The target was a PPOX class F420-dependent oxidoreductase from the Terrabacteria group.

Target sequence: MREATGTGRQATGTGAALSEEDVRLLTGRNVAHLATLTPDGSPHVSPVWVDVREGRILVNTAAGRVKERNVRRDPRVALSVHDRERPNVALVVRGRVARLTEEGGLAHIDRLSRRYDGVPWTPVPGQRRVIIEIVPERVSRRA

Starting minibinder sequence: MYSEEVQRKIEEAVRLIERGDVEGAARVLEYLVEVKKVPFSGILMDVFERLEDVAKARGLNPSRFSRLMHALLARAER

Predicted structure:
């Protein structure tokens, strides 16, 4: 019965599976913009690198940053990305943060750095890297 | 890898941040983006966010540096 309580019911209710084109936009070198909610409900927007794993959008940040604090309090997020070569091709995702973890955070930002910038990530002493896992709930596309 | 000159400038910005010279660090980061045309990247995003944190801790207006970061990214995306 564990599968029945927290599983595909949420996923089937979203209508938000990422298409192959969505994944292409999110696994290339396009910078995304992540919107989070501040304590008073105002939006905060910041540029982020993104990845996709098992239908979830992954963002990496340092522990203590505004976006990380915001999603710990309120998991509602939105994200936009456009194709850097064809900016009319764009994706907007509304979703929720389902998980925050430091596990694998350094390896993850290193993979992102190599993909986006072509260089390894230089660890910052004392900085903890956090993976933000986002479940898409609504996906809008522009071509 | 970044060029040796660009790598030295990034390290200079980090040293300035560590010493609390937020204005000096901002000038170096702006130079890297505007003059050297270094792509606005995750390392620069992280360094700008660190600069914002130091500015806030010192009682300076942190939003100036966040605004600069977003302005430079917007230019790079055009």
């Amino acid at each position: 019965m564990r599968e029945a309580t927290g599983t595909g019911r949420q996923a089937t209710g979203t209508g938000a599976a990422l298409s192959e084109e969505d994944v292409r936009l999110l696994t290339g070198r396009n910078v995304a913009h992540l919107a989070t909610l501040t304590p008073d409900g105002s939006p905060h927007v910041s540029p982020v690198w993104v990845d996709v794993r098992e239908g979830r959008i992954l963002v990496n940040t340092a522990a203590g940053r505004v976006k990380e604090r915001n999603v710990r309090r309120d998991p509602r997020v939105a994200l936009s990305v456009h194709d850097r070569e064809r900016p009319n091709v764009a994706l907007v995702v509304r979703g929720r943060v389902a998980r925050l973890t430091e596990e694998g955070g350094l390896a993850h930002i290193d993979r992102l750095s190599r993909r986006y910038d072509g260089v390894p990530w230089t660890p910052v002493p004392g900085q903890r890297r956090v993976i933000i896992e986002i479940v898409p709930e609504r996906v809008s596309r522009r071509a | 890898m970044y060029s040796e000159e660009v790598q030295r400038k990034i390290e200079e910005a980090v040293r300035l941040i560590e010493r609390g010279d937020v204005e000096g660090a901002a000038r170096v980061l702006e130079y890297l983006v505007e003059v050297k045309k270094v792509p606005f990247s995750g390392i620069l995003m992280d360094v700008f966010e660190r600069l914002e944190d130091v500015a806030k801790a010192r009682g300076l207006n942190p939003s100036r540096f966040s605004r600069l970061m977003h302005a430079l990214l917007a230019r790079a995306e055009r």

All structures and binding effects described here were predicted by computation, and none was measured.

Step 1 tested G42L in binder helix 3, where Gly42 grazed target Trp49, Asp117 and Trp121. Predicted target engagement was reduced relative to the starting sequence, which remained the working design. The variant could not be placed reliably on the target. Leucine may have needed more room than this close approach allowed.

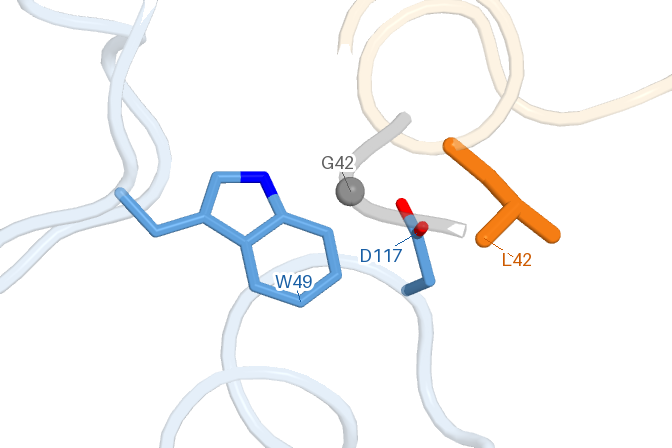
G42L beside target Trp49 and Asp117, with the old side chain in gray, the new one in orange and target residues in blue. Throughout, dashed lines are the polar contacts of just the one model drawn; only those that persist from model to model count as bonds in the text.

Step 2 introduced P62R/E77Q in helix 4. Pro62 had no consistent target contact, and Glu77 brushed target His82. With both in place, predicted binding rose, and this became the working design. Arg62 lightly touched target His44, as Gln77 did target Val31, His82 and Arg84. Elsewhere, binder Asp53 gained packing against target Arg65 and a hydrogen bond to the Val66 backbone, while binder Lys56 settled against that valine. Helix 3 may have seated better, but neither mutation could be credited alone.

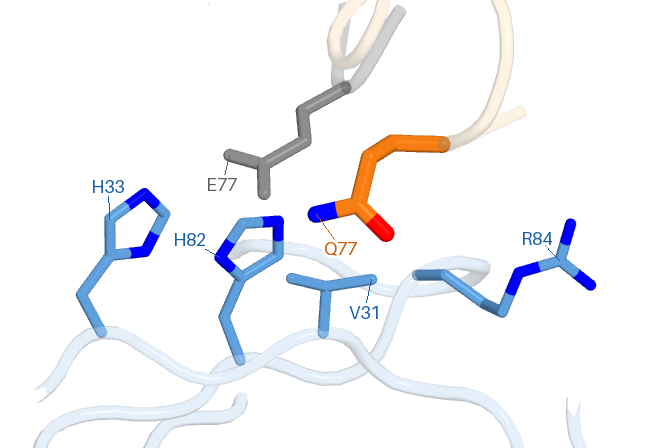
E77Q with target Val31, His33, His82 and Arg84.

Step 3 made P39S, replacing a loop proline that had no lasting contact with the target. The takeaway: predicted binding deteriorated sharply, and the mutation was dropped. No dependable bound arrangement emerged. Contacts did not explain the loss, although the rigid proline may have shaped the loop leading into helix 3.

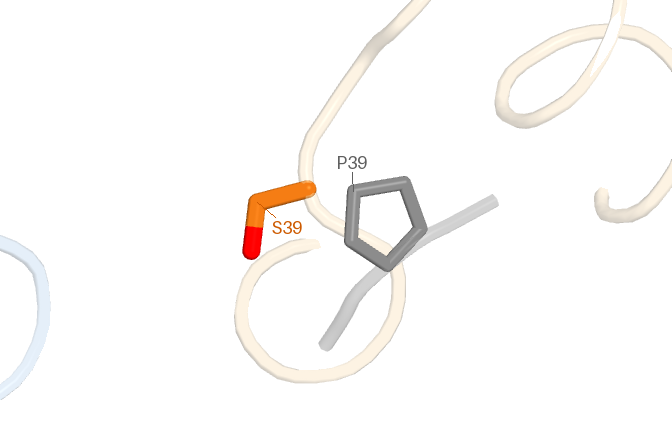
P39S laid onto the earlier design's pose, with no target residue near enough to draw.

Step 4 reversed a charge in helix 3 with K56D. Lys56 had rested against target Val66. Modelled engagement improved relative to the working design, and the mutation was carried forward. Asp56 kept the valine contact and added a salt bridge to target Arg69, suggesting that a negative side chain suited this basic patch better than a positive one.

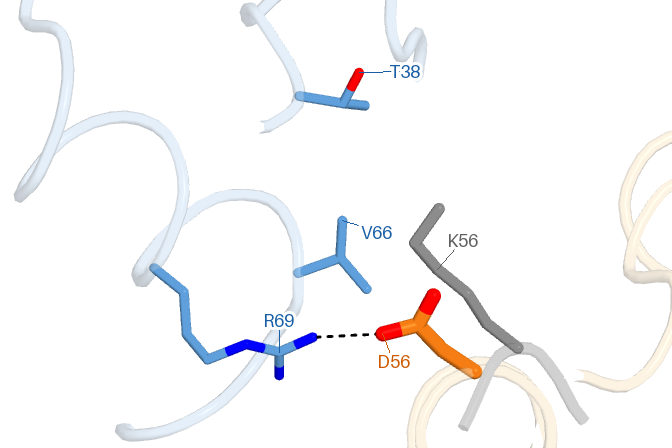
K56D with target Thr38, Val66 and Arg69.

Step 5 combined G42L/D53S in helix 3. The Gly42 backbone had been hydrogen-bonded to target Asp117. Asp53 had packed and formed a salt bridge with target Arg65, and bonded to the Val66 backbone. With the pair in place, predicted binding fell steeply, and both were discarded. The complex had no trustworthy pose. Since G42L had already been unfavorable alone, the loss could not be assigned to Ser53.

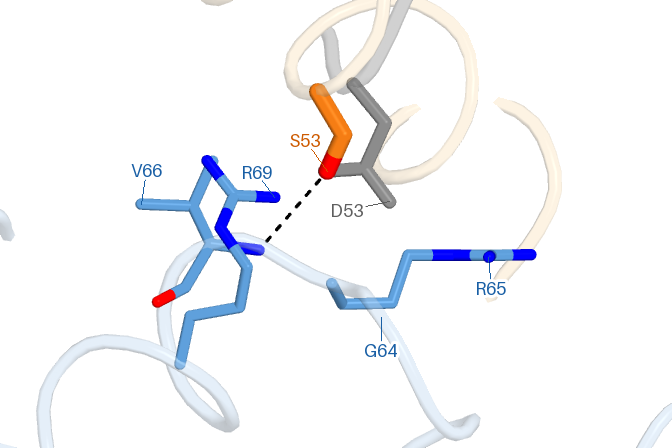
D53S with target Gly64, Arg65, Val66 and Arg69.

Step 6 tried D46N in helix 3. Asp46 had formed salt bridges with target Arg65 and Arg129, packed against Trp121 and hydrogen-bonded to Gln127. The upshot was that computed binding deteriorated greatly, so Asp46 stayed. The variant's placement was uncertain. Asparagine has nearly the shape of aspartate but is neutral, which pointed to a need for negative charge between the arginines.

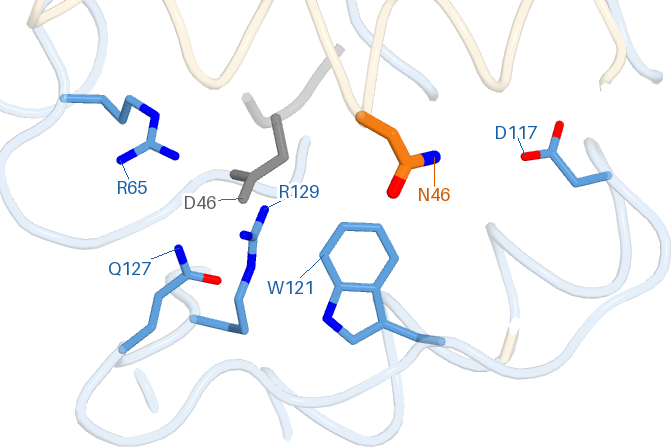
D46N with target Arg65, Asp117, Trp121, Gln127 and Arg129.

Step 7 brought M45F/E49L to the same helix. Met45 had lain against target Pro47 and Trp49, while Glu49 had packed against target Arg65 and formed salt bridges with it and Lys67. Predicted engagement was far below that of the working design, and neither mutation was kept. No reliable complex resulted. Lost charge pairing, crowding by the rigid phenyl ring, or both could have been responsible.

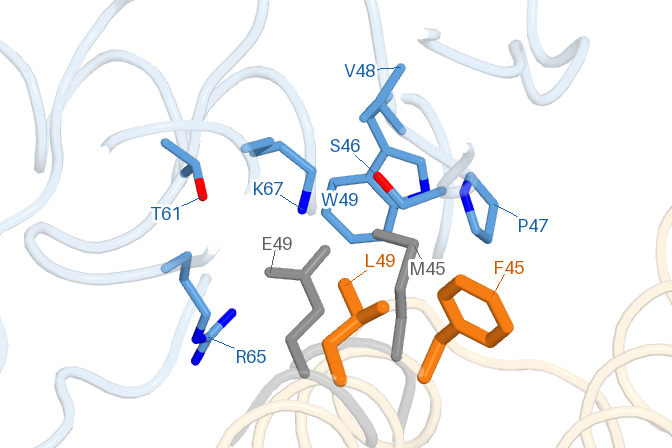
M45F/E49L with target Ser46, Pro47, Val48, Trp49, Thr61, Arg65 and Lys67.

Step 8 applied G42L alone to the working design, in which the Gly42 backbone bonded to target Asp117. With leucine in place, expected binding fell markedly, and glycine was retained. Once more the binder found no well-defined position. A plausible reading was that having no side chain let this part of the backbone approach the target.

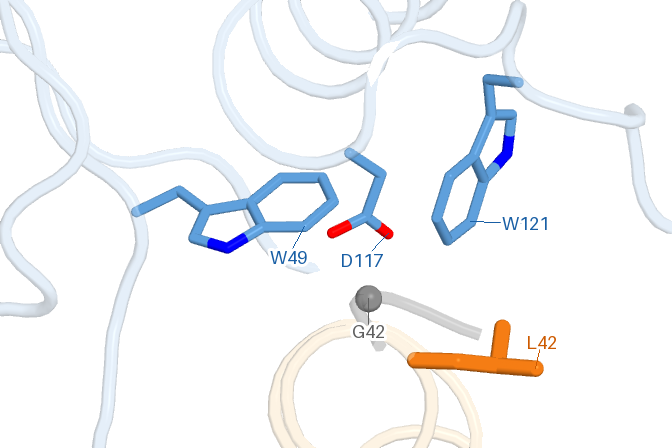
G42L laid onto the earlier design's pose, with target Trp49, Asp117 and Trp121.

Step 9 added a hydroxyl with F40Y, at a loop position that had leaned on target Val31. The takeaway: predicted binding held steady, and the working design kept Phe40. Tyr40 hydrogen-bonded to target Trp49, but binder Met45 lost its packing against target Pro47 and Trp49. The gain and the loss may have roughly cancelled.

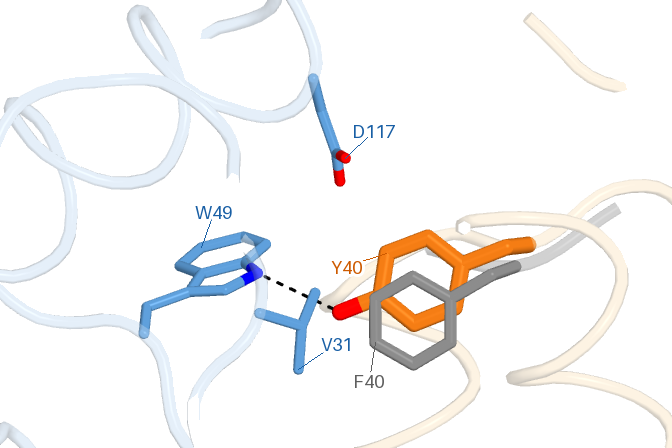
F40Y with target Val31, Trp49 and Asp117.

Step 10 placed L73R in helix 4, where Leu73 had contacted target Val31 and Pro47. The effect on modelled engagement was a large reduction, and the mutation was set aside. Arg73 lay against target His33 instead. Its charged tip was probably a poor match for the nonpolar surface that leucine had covered.

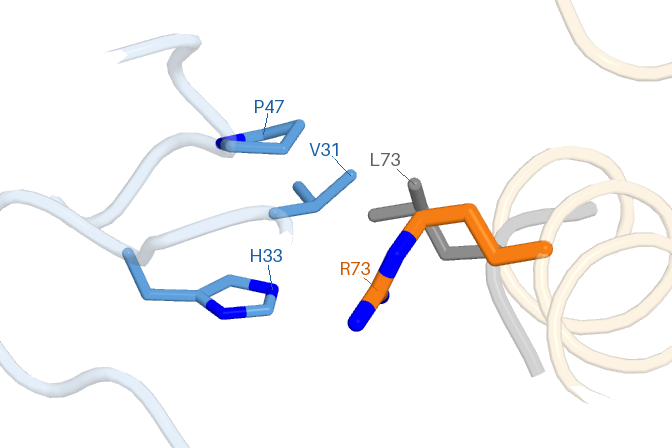
L73R with target Val31, His33 and Pro47.

Step 11 tested M45K, changing the helix 3 methionine that sat against target Pro47 and Trp49. With lysine in place, predicted binding fell sharply, so Met45 remained. Lys45 still touched Pro47 and hydrogen-bonded to its backbone, but it lost Trp49 and brought a positive charge near target Lys67. Repulsion likely outweighed the new bond.

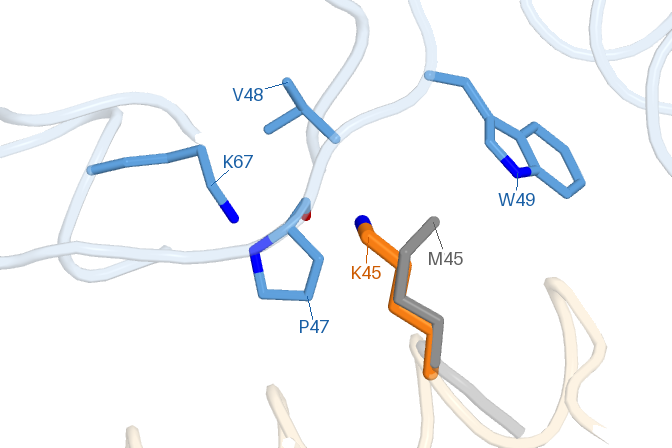
M45K with target Pro47, Val48, Trp49 and Lys67.

Step 12 paired E49Y/E52D in helix 3. Glu49 had formed salt bridges with target Arg65 and Lys67, and Glu52 had packed and hydrogen-bonded with target His44. In short, computed binding deteriorated severely, and the pair was dropped. Tyr49 lay against Arg65 and bonded to the target Pro47 backbone, but made no salt bridges. The shorter Asp52 had no persistent contact, and binder Met45 lost target Trp49. Binder Arg50 no longer sat near the like charge of Arg65, though any relief was apparently too small. Either mutation could have driven the loss.

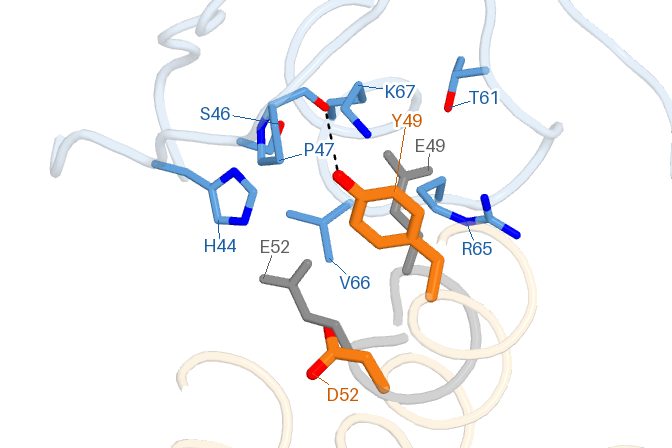
E49Y/E52D with target His44, Ser46, Pro47, Thr61, Arg65, Val66 and Lys67.

Step 13 made D53A in helix 3. Asp53 had packed against target Arg65, formed a salt bridge with it and hydrogen-bonded to the Val66 backbone. Predicted engagement was greatly improved, and the variant became the working design. Ala53 kept only the packing, but its neighbors gained contacts: the binder's Asp46 backbone bonded to target Arg65, binder Arg50 packed against that arginine, and binder Glu52 reached target Val66. The smaller side chain may have let the helix settle closer, which would have repaid the lost polar contacts.

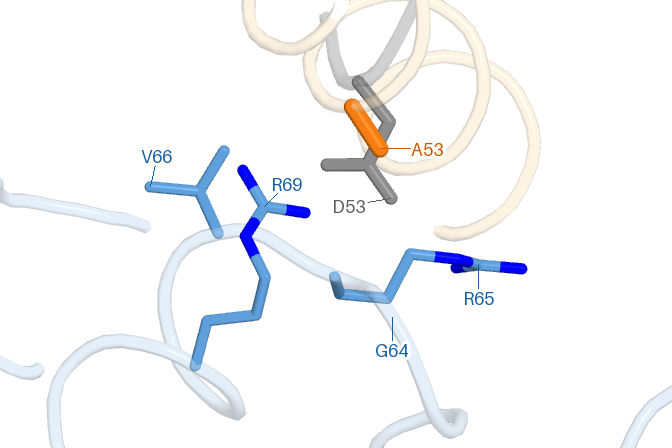
D53A with target Gly64, Arg65, Val66 and Arg69.

Step 14 repeated P39S on this new background, where Pro39 still made no regular target contact. With serine in place, modelled binding fell heavily, and proline was kept. The bound arrangement was again unresolved. The repeat supported an indirect role, perhaps in restraining the loop, that contacts could not reveal.

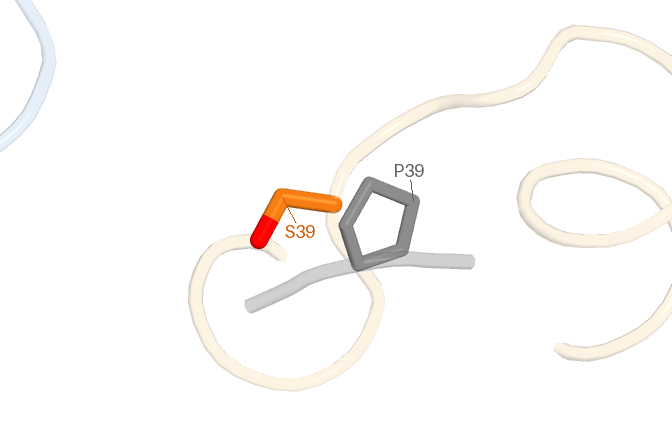
P39S overlaid on the earlier design's pose, with no target residue close enough to show.

Step 15 joined E49D/H70F. Glu49 in helix 3 had hydrogen-bonded to target Thr61, packed against Arg65 and formed salt bridges with Arg65 and Lys67. His70 in helix 4 had touched target Pro47. The takeaway: predicted binding held about steady, and the pair was not adopted. Asp49 lost the Thr61 bond but preserved the packing and salt bridges, while Phe70 made no stable contact. Charge seemed to matter more than length at binder position 49, although the mutations were not tested separately.

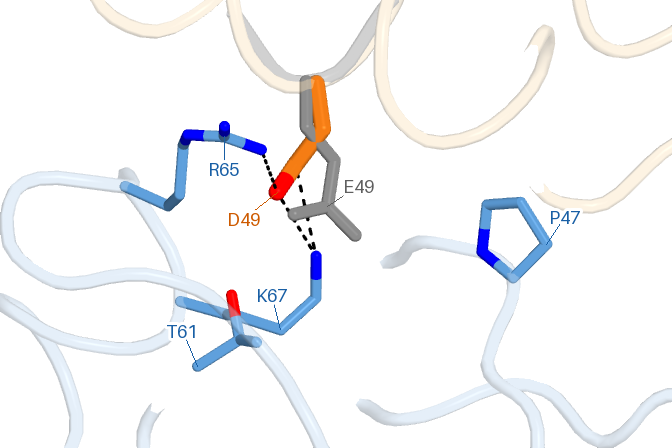
E49D with target Pro47, Thr61, Arg65 and Lys67.

Step 16 tried L73V in helix 4, where Leu73 now rested on target Val31 and His33. Computed engagement was comparable to that of the working design, which stayed unchanged. Val73 contacted target Val31 and Pro47, and binder Gln77 gained packing against Val31 and a hydrogen bond to its backbone. A smaller nonpolar residue apparently covered this patch adequately.

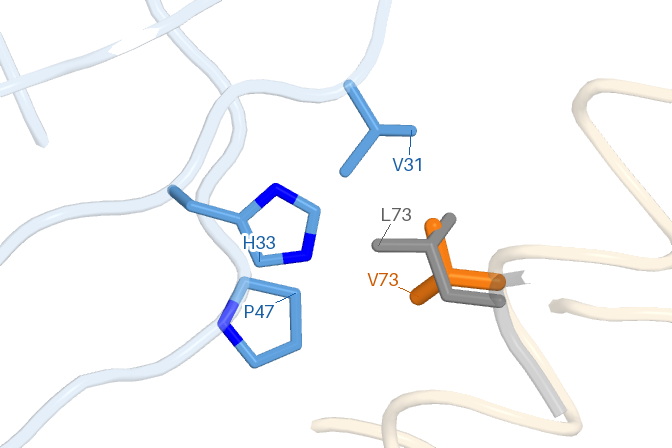
L73V with target Val31, His33 and Pro47.

Step 17 altered the loop with F40Y/S41L. Phe40 had lain against target Val31, and Ser41 had skimmed target Trp49 and Asp117. With both in place, predicted binding fell, and neither was retained. Tyr40 shifted onto target Asp117 and Val119, the Leu41 backbone bonded to Asp117, and binder Arg50 lost its packing against target Arg65. F40Y alone had been neutral on an earlier background, so Leu41 or the combination may have unsettled the fit.

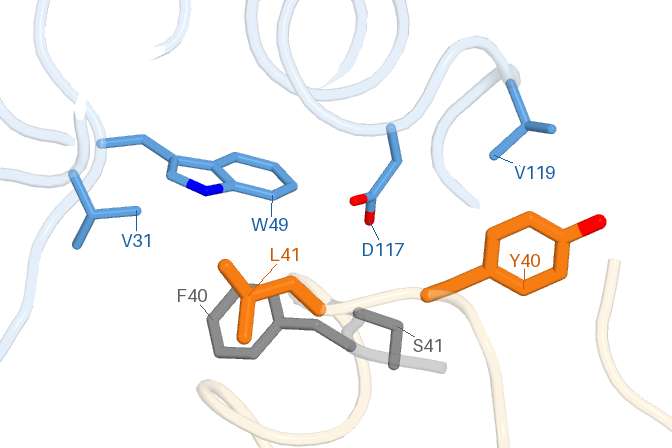
F40Y/S41L with target Val31, Trp49, Asp117 and Val119, the old binder laid onto the new pose.

Step 18 restored a starting residue in helix 4 with Q77E. Gln77 had made only glancing contact with target Val31, His82 and Arg84. The upshot was that expected binding held steady, and Gln77 stayed. Glu77 hydrogen-bonded to His82 without evident benefit, suggesting that this peripheral position accepted either an amide or an acid.

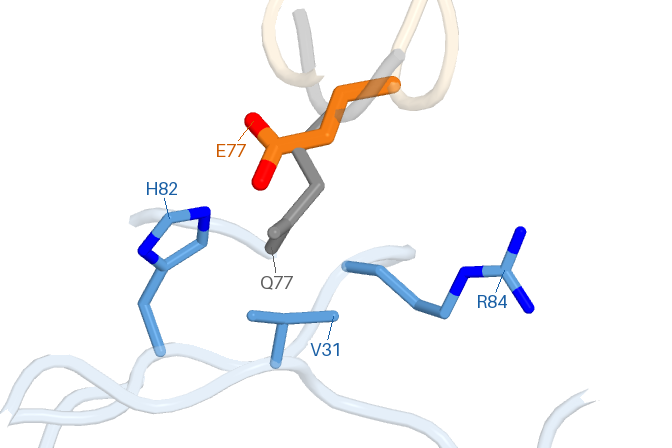
Q77E with target Val31, His82 and Arg84.

The best design overall was the one from step 13, carrying D53A/K56D/P62R/E77Q. Its predicted binding was far better than that of the starting design, and its interface was modelled with confidence.

Final sequence: MYSEEVQRKIEEAVRLIERGDVEGAARVLEYLVEVKKVPFSGILMDVFERLEAVADARGLNRSRFSRLMHALLARAQR

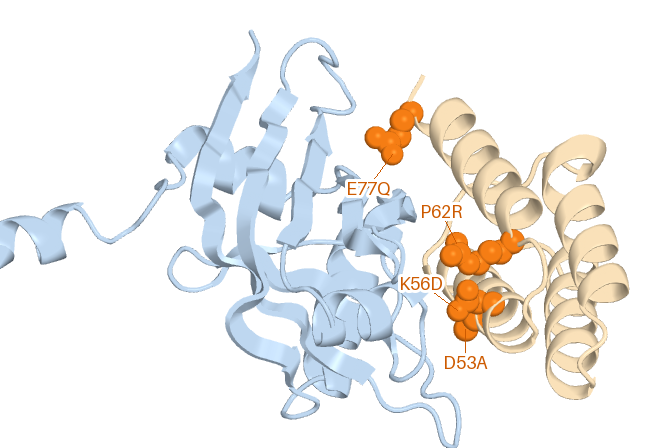
The whole final complex, with the target in pale blue, the binder in pale orange and side chains that differ from the start as orange spheres.

Taken together, the predictions favored an acidic face on binder helix 3, set against the target's basic residues. Binder Asp46 paired with target Arg65 and Arg129, and even asparagine failed to replace it. Binder position 49 reached target Arg65 and Lys67 as either glutamate or aspartate. Binder Asp56 paired with target Arg69, and binder Glu52 met target His44 and Val66. Acid was not preferred everywhere, however: at position 53, alanine did far better than an aspartate that had made a salt bridge.

Beside these charges, the predictions favored nonpolar cover, with binder Met45 on target Pro47 and Trp49, and binder Phe40 and either leucine or valine at 73 on target Val31. Binder Met69 and His70 also lay against target Pro47. Glycine was preferred at binder position 42, where the backbone met target Asp117, and proline at 39 despite its lack of contacts. The changes to avoid were positive charge at 45 or 73, lysine at 56, leucine at 42, serine at 39, and removal of the negative charge at 46 and probably at 49.